A tyrosine on the target's N-terminal helix, surrounded by nonpolar side chains from the binder, marks this site on a YbaB/EbfC family nucleoid-associated protein from Amycolatopsis magusensis. The starting design is an 88-residue minibinder. All structures are modelled, and every effect on binding comes from a computed interface score rather than an experiment.

Target sequence: MPDEHRIARTYTELGRAMRSIRISEADPSGAVRITVDAQGKLIDVVTTGLLARLPPEHVGEVVLDCVRRAQARIPGEVSALAKRIMGGDDAEHIATTLRGWFPDAPG

Starting binder sequence: EDVLQRLRRKFPWGDSFFQRLVEVLAKVLEESDKRSAELKKYKSKVPPSIKEAMLKEARESDDDDDDEDELAFAFFFYYRLVPGVPSQ

This is the structural model for those sequences.
């Protein structure tokens, strides 16, 4: 097989596998759960009655924290897929690239 | 998208609470739109022979629909990782 065909198959397979990624994070009290895909796109929001018990001025902060924590997991999840498909060195480079879009949560 | 509409239909708390929630979610969705637009730029940066091979692989495993949208990450990572393709 030509290297060009193998490369095309490898990167196409990675892209396909990434379409299945779903990452969920919930706030510590259980008031909200956020789910994102590999692009960091919001695909689901689940709330409970506990959300109404939060101070209203904190609702945005709580939700955004869940989104950012879920997005911060994207580089690791994609790296795990890439390691399986193409090996560890390329997988780490992919993770580093995605951290530019999805940095770790502020410490 | 549909997330905001579903939340609006099931609104068991006050309007100001919902408005704050919507404001945050709209910001997140706007960021997603910007990332999608950035990914689309890489379609033209991949050599035509590689792009054609990737499209062939995608058609063989899934039929017909939106192949280039499904390949956005493939184009992006190919451009950034494969030697001999110009990076910035």

Binder helix 4 covers that tyrosine, target Tyr11, and the neighbouring nonpolar surface. Helix 3 follows the target's N-terminal helix, helix 2 runs from target Pro56 to Trp101, and helix 1 lies against a target strand. Each variant is compared with the baseline, the best design at that point. All edits are in the binder.

Arg35His/Leu71Glu ranks lower than the starting design. In helix 2, Arg35 hydrogen-bonds to the backbone of target Gln39 and Gly40 and rests against Trp101 and Phe102, while Leu71 in helix 4 only grazes target Thr12. Histidine may be too short to replace the arginine, but the variant has no reliable pose in which to check this.

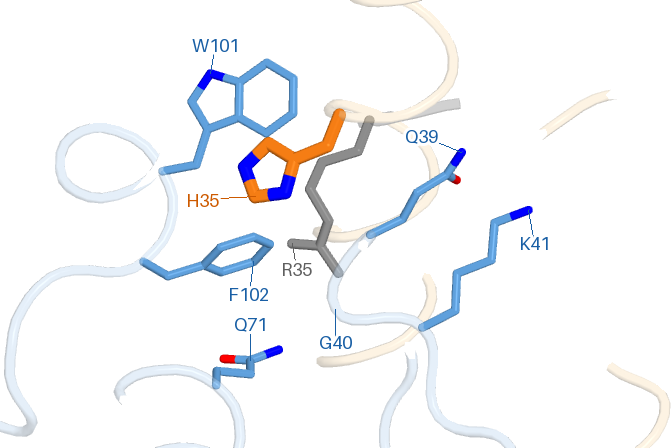
Arg35His near target Gln39, Gly40, Trp101 and Phe102, with the old side chain gray, the new one orange and target residues blue. Throughout, dashed lines are the polar contacts of just the one model drawn; the text counts only contacts that most of the models share.

Glu1Arg/Ile50Gln underperforms in silico. Neither residue at position 1 holds a steady contact. In helix 3, Ile50 packs against target Glu4, whereas glutamine only brushes Glu4, Ile7 and Ala8, and binder Ser49 loses its hydrogen bond to Glu4. This loosening may outweigh the hydrogen bonds gained elsewhere.

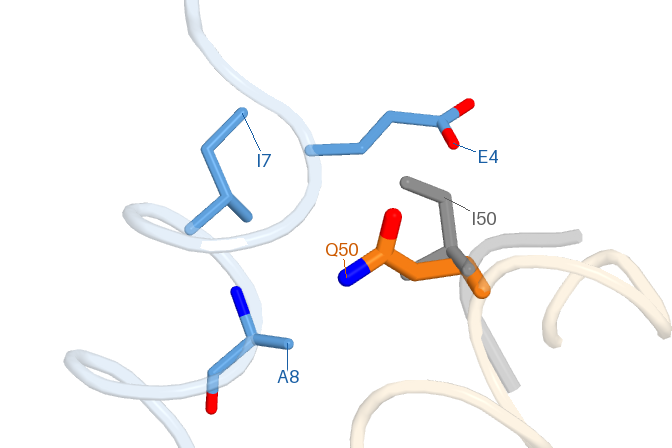
Ile50Gln with target Glu4, Ile7 and Ala8.

Glu70Ile/Tyr78Phe is superior by the score and becomes the baseline. Both edits lie in helix 4. Position 70 gives up a salt bridge to target Arg19 and instead packs along Gly15, Arg16 and Arg19, plausibly because arginine's carbon chain offers a nonpolar surface. Phe78 keeps the tyrosine's contacts with target Ile7 and Tyr11. Neither edit can be credited alone.

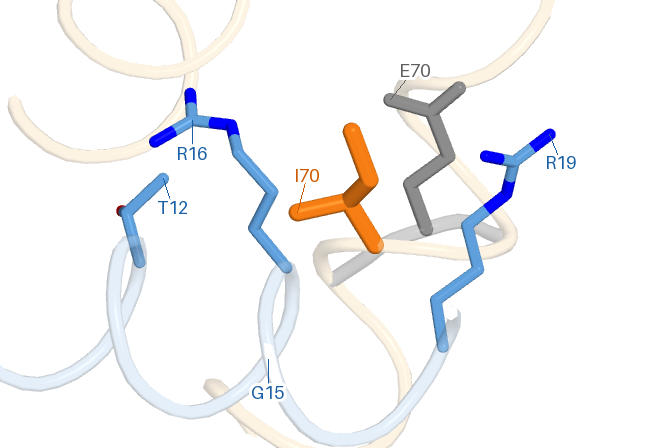
Glu70Ile with target Thr12, Gly15, Arg16 and Arg19.

For Asp2Glu/Leu39Lys, the predicted effect is strongly negative. Asp2 has no stable contact, but Leu39 in helix 2 sits against target Gln39 and Trp101. A charge in place of that nonpolar cover is the likelier cause, although the variant cannot be placed with confidence.

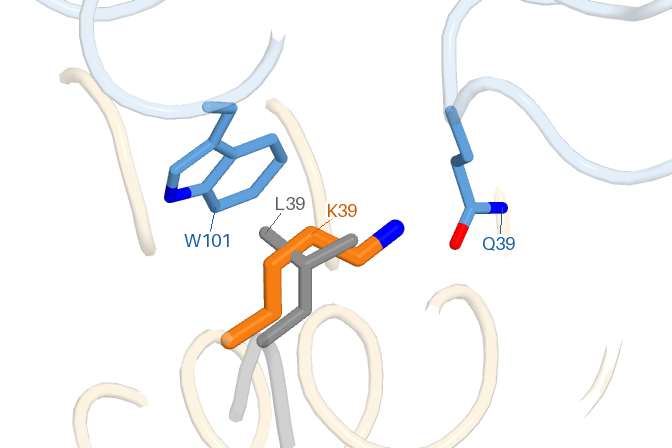
Leu39Lys with target Gln39 and Trp101.

Leu7Phe/Arg20Lys/Leu25Gln ranks about level with the baseline and is not kept. Phe7 in helix 1 adds target Thr47 to the existing Val45 contact. In helix 2, position 20 moves from target Pro56 to Val59, and Gln25 still meets Leu42. Binder Arg6 loses its salt bridge to target Asp44, so gains and losses may cancel.

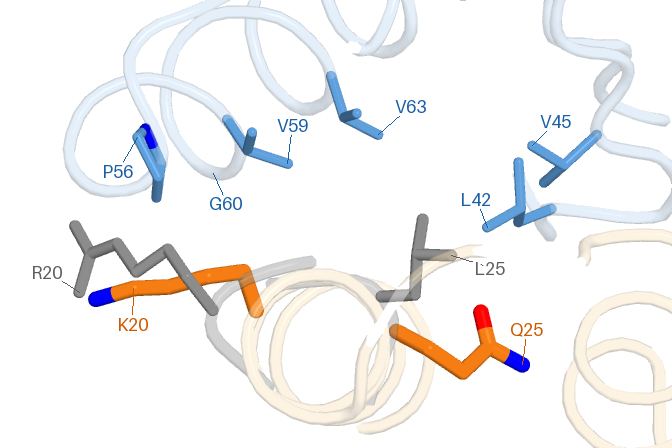
Arg20Lys and Leu25Gln with target Leu42, Val45, Pro56, Val59, Gly60 and Val63.

Arg6Glu/Ala58Gly is expected to hurt greatly. Arg6 pairs with target Asp44 and hydrogen-bonds to the backbone of Ile43, and glutamate would presumably repel the former and be unable to donate to the latter. Ala58 makes little contact, but glycine could destabilise helix 3. No dependable pose emerges to separate these explanations.

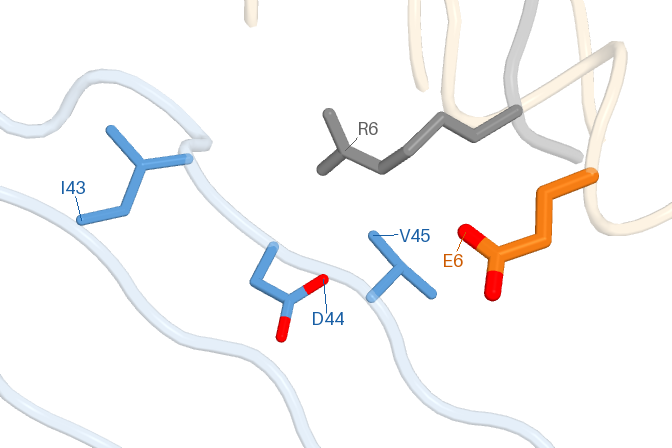
Arg6Glu, with the variant laid onto the earlier pose, beside target Ile43, Asp44 and Val45.

Leu25Met/Phe73Met is inferior by the score. Both methionines keep their predecessors' partners: target Leu42 for position 25, and Met18, Ala38 and Gln39 for position 73 in helix 4. A flexible chain may fill the latter space less well than a ring. Binder Val3 and Arg6 also lose contacts around target Ile43.

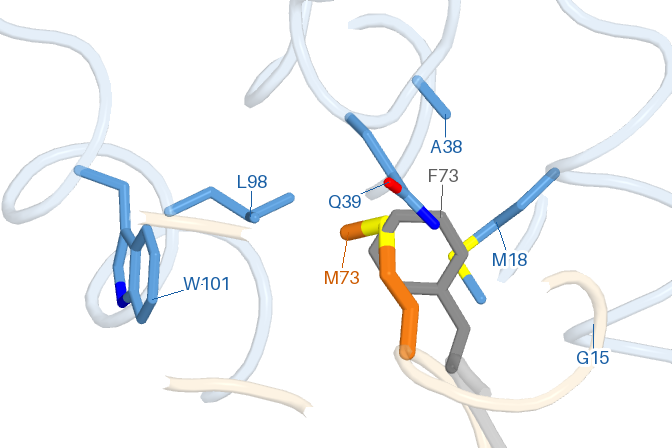
Phe73Met with target Gly15, Met18, Ala38, Gln39, Leu98 and Trp101.

Phe17Thr/Val24Ser/Asp66Asn outperforms the baseline in silico, and all three edits are carried forward. In helix 2, position 17 exchanges target Ala52 and Pro56 for Leu51, and Ser24 only skims Gly60 and Leu64, where valine packed. In a loop, Asn66 gives up a salt bridge to target Arg19. These mostly lighter contacts do not explain the gain.

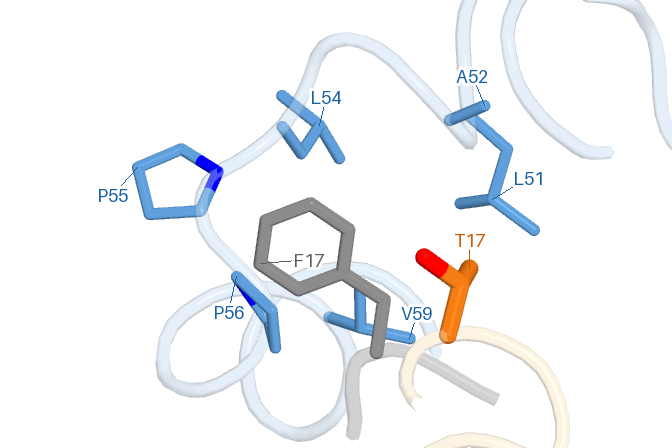
Phe17Thr with target Leu51, Ala52, Leu54, Pro55, Pro56 and Val59.

Leu7Phe/Ala53Val/Leu81Val ranks lower. Phe7 again reaches target Thr47, and Val53 in helix 3 settles against target His5, Ala8 and Arg9. In helix 4, the shorter Val81 keeps target His93 and Ile94 and adds Thr97, but loses Tyr11. Uncovering the tyrosine may contribute, as may the loss of helix 3's polar links to target Glu4 and Arg9.

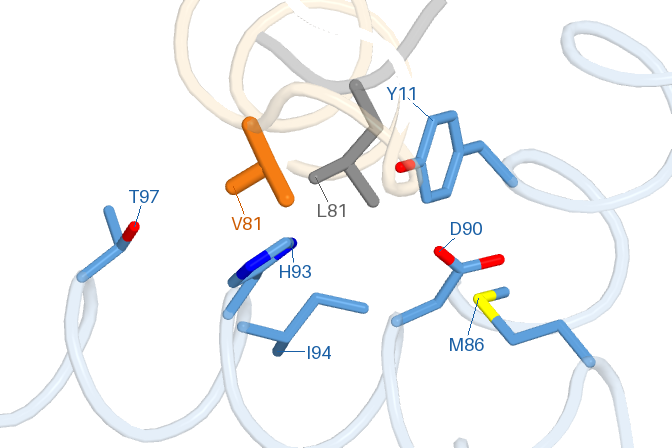
Leu81Val with target Tyr11, Met86, Asp90, His93, Ile94 and Thr97.

Ser24Val/Arg80Ile is essentially neutral by the score, and the baseline stands. Valine restores packing against target Gly60 and Leu64, while Ile80 in helix 4 meets target Thr97 as arginine does. Unless the edits offset each other, neither position is very selective between these residues.

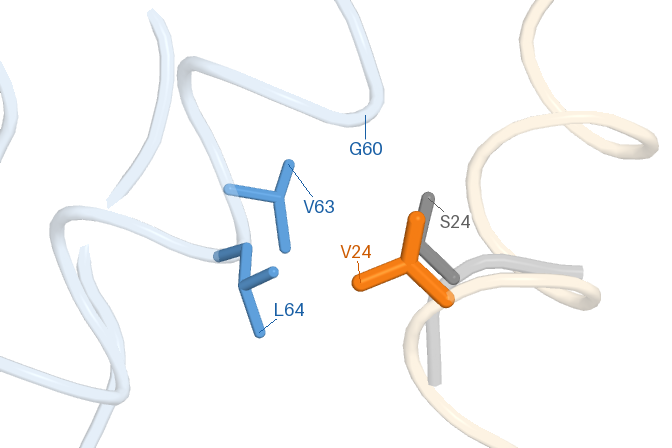
Ser24Val with target Gly60, Val63 and Leu64.

The predicted effect of Arg20Gln/Asp69Glu is positive, making this variant the baseline. Gln20 relinquishes arginine's contacts with target Pro56 and Val59, and binder Leu21 picks up Val59. In helix 4, Asp69 has no steady partner, whereas the longer glutamate lies against target Arg19, though also near the like-charged Asp37. The added reach may help, but its share is unresolved.

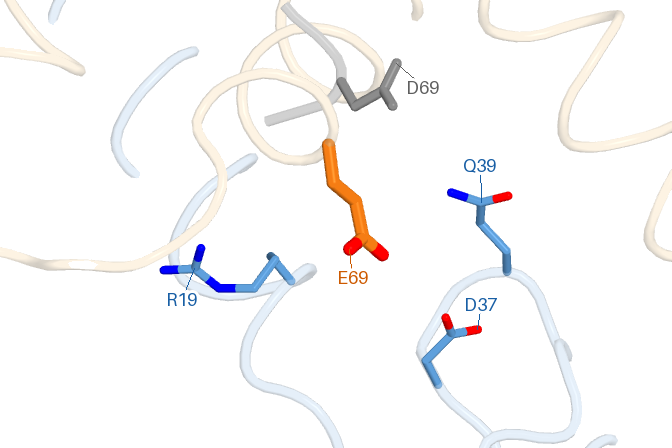
Asp69Glu with target Arg19, Asp37 and Gln39.

Leu21Lys/Arg80Tyr ranks far lower. Leu21 in helix 2 packs against target Val59 and Val63, while lysine leaves them for Gly60 and Glu61. Tyr80 gains packing with target His93 and Thr97, although binder Phe77 loses Thr97. Withdrawing a nonpolar side chain from the valines is a plausible source of the penalty.

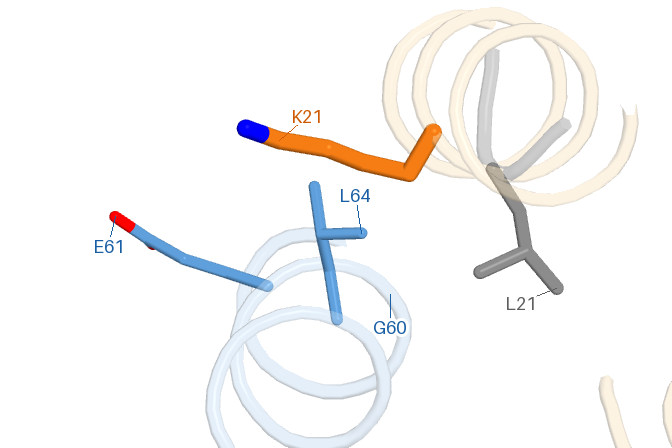
Leu21Lys, with the old binder laid onto the new pose, beside target Gly60, Glu61 and Leu64.

Leu21Ile/Ser49His is expected to hurt. His49 preserves the serine's hydrogen bond to target Glu4, but Ile21 retains only target Val59 and misses Val63. Together with the lysine result, this suggests that both leucine's shape and its nonpolar character matter here.

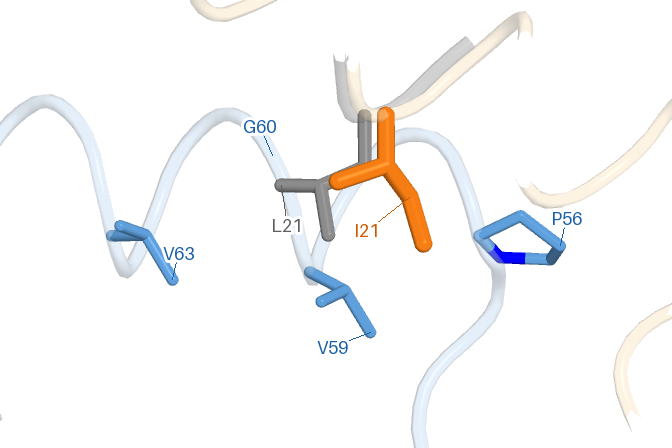
Leu21Ile with target Pro56, Val59, Gly60 and Val63.

Leu7Gln/Phe77Lys is far inferior by the score. Phe77 in helix 4 nests among target Tyr11, Leu14, Met18, Ile94, Thr97 and Leu98. Lysine keeps only Thr97, and the pose shifts. Gln7 forms new hydrogen bonds to target Val45 and Thr47, but these apparently cannot compensate for vacating the hydrophobic pocket.

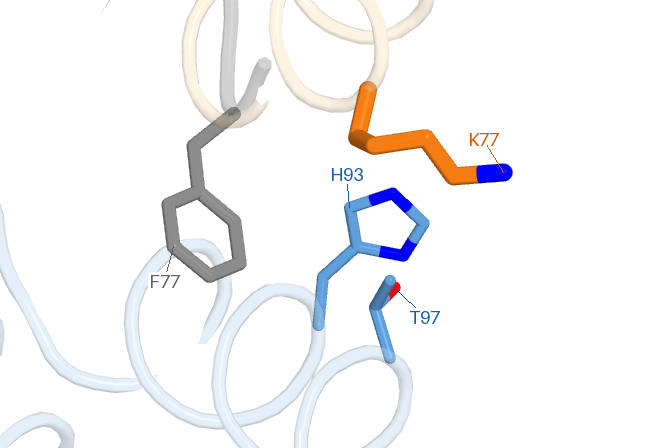
Phe77Lys, with the old binder laid onto the new pose, beside target His93 and Thr97.

Ser36Tyr/Asn66Leu underperforms in silico. Ser36 in helix 2 lightly touches target Gln39, and tyrosine finds no lasting partner. Leu66 packs against target Arg19, which asparagine only grazes. The contacts offer no clear reason for the decline.

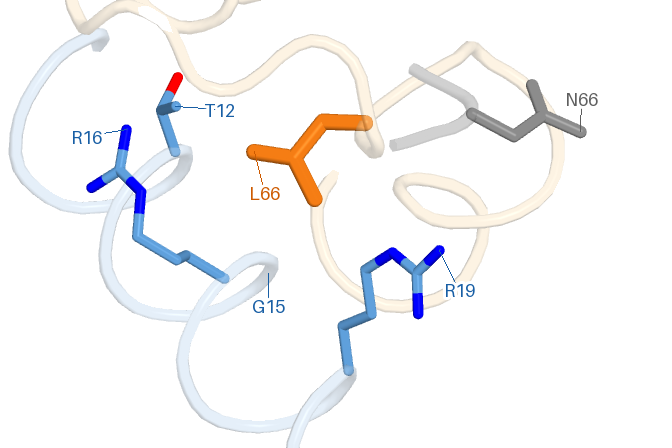
Asn66Leu, with the old binder laid onto the new pose, beside target Thr12, Gly15, Arg16 and Arg19.

For Phe73Leu/Phe78Trp, the predicted effect is negative. Leu73 keeps target Met18, Ala38 and Gln39 and adds Trp101, while Trp78 holds target Tyr11 but loses Ile7. The larger ring may fit poorly. Position 73 may also prefer an aromatic residue, since the methionine variant ranks lower too.

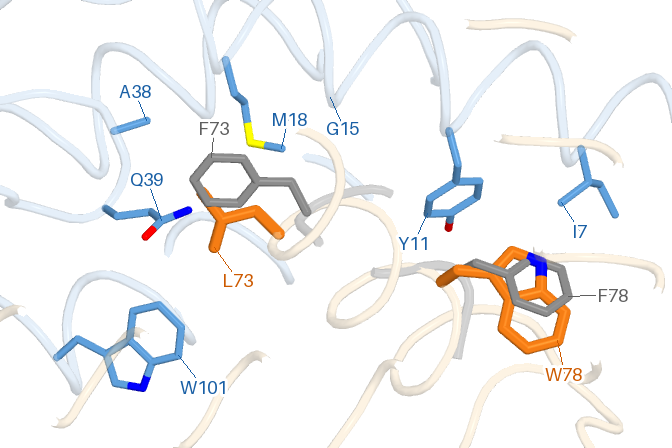
Phe73Leu and Phe78Trp with target Ile7, Tyr11, Gly15, Met18, Ala38, Gln39 and Trp101.

Ile50Leu/Phe76Ile underperforms by a wide margin in silico. Leu50 extends its packing from target Glu4 to Ile7 and Ala8. In helix 4, however, Phe76 lies against target Thr97 and Trp101, and isoleucine engages neither. Loss of the ring beside the tryptophan is the more likely cause.

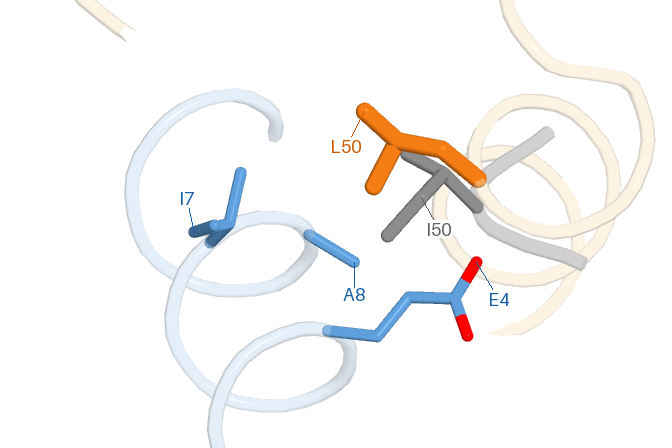
Ile50Leu with target Glu4, Ile7 and Ala8.

Glu1Pro/Phe11Glu ranks lower. Position 1 remains without a steady partner, and the loop residue Phe11 trades a faint contact with target Val59 for none. Binder Leu21 also loses Val59, but these small changes do not clearly account for the result.

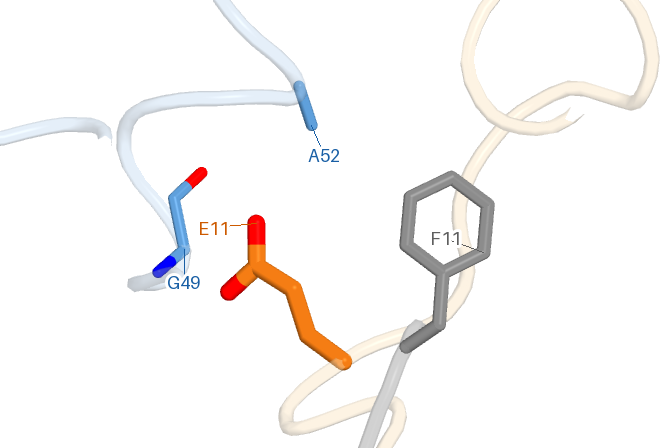
Phe11Glu, with the old binder laid onto the new pose, beside target Gly49 and Ala52.

The best design carries Phe17Thr/Arg20Gln/Val24Ser/Asp66Asn/Asp69Glu/Glu70Ile/Tyr78Phe. It ranks far higher than the starting design, and its interface is predicted with confidence.

Final binder sequence: EDVLQRLRRKFPWGDSTFQQLVESLAKVLEESDKRSAELKKYKSKVPPSIKEAMLKEARESDDDDNDEEILAFAFFFFYRLVPGVPSQ

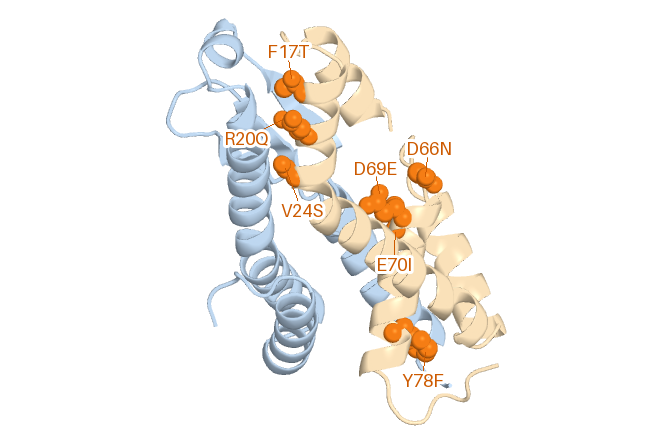
The final complex, with the target pale blue, the binder pale orange and side chains that differ from the start as orange spheres.

Every variant combines edits, so preferences at single positions are inferences. The predictions favor a nonpolar face on binder helix 4. Phe77 fills the pocket beside target Tyr11, Phe78 and Leu81 cover the tyrosine, Phe73 meets target Met18, and Phe76 meets target Trp101. Leucines suit binder position 21, against target Val59 and Val63, and position 39, against target Trp101.

Around this core, the predictions favor binder Arg6 at target Asp44, Arg35 at the backbone of target Gln39, and Ser49 with Ile50 at target Glu4. Binder Ile70 and Glu69 along target Arg19 both belong to higher-ranking variants, while positions 20 and 24 appear to need little packing. The changes to avoid, by these predictions, are lysine at binder positions 21, 39 or 77, charge reversal at position 6, and loss of the rings at 73 or 76. Extra contacts elsewhere are not expected to make up for a disrupted core.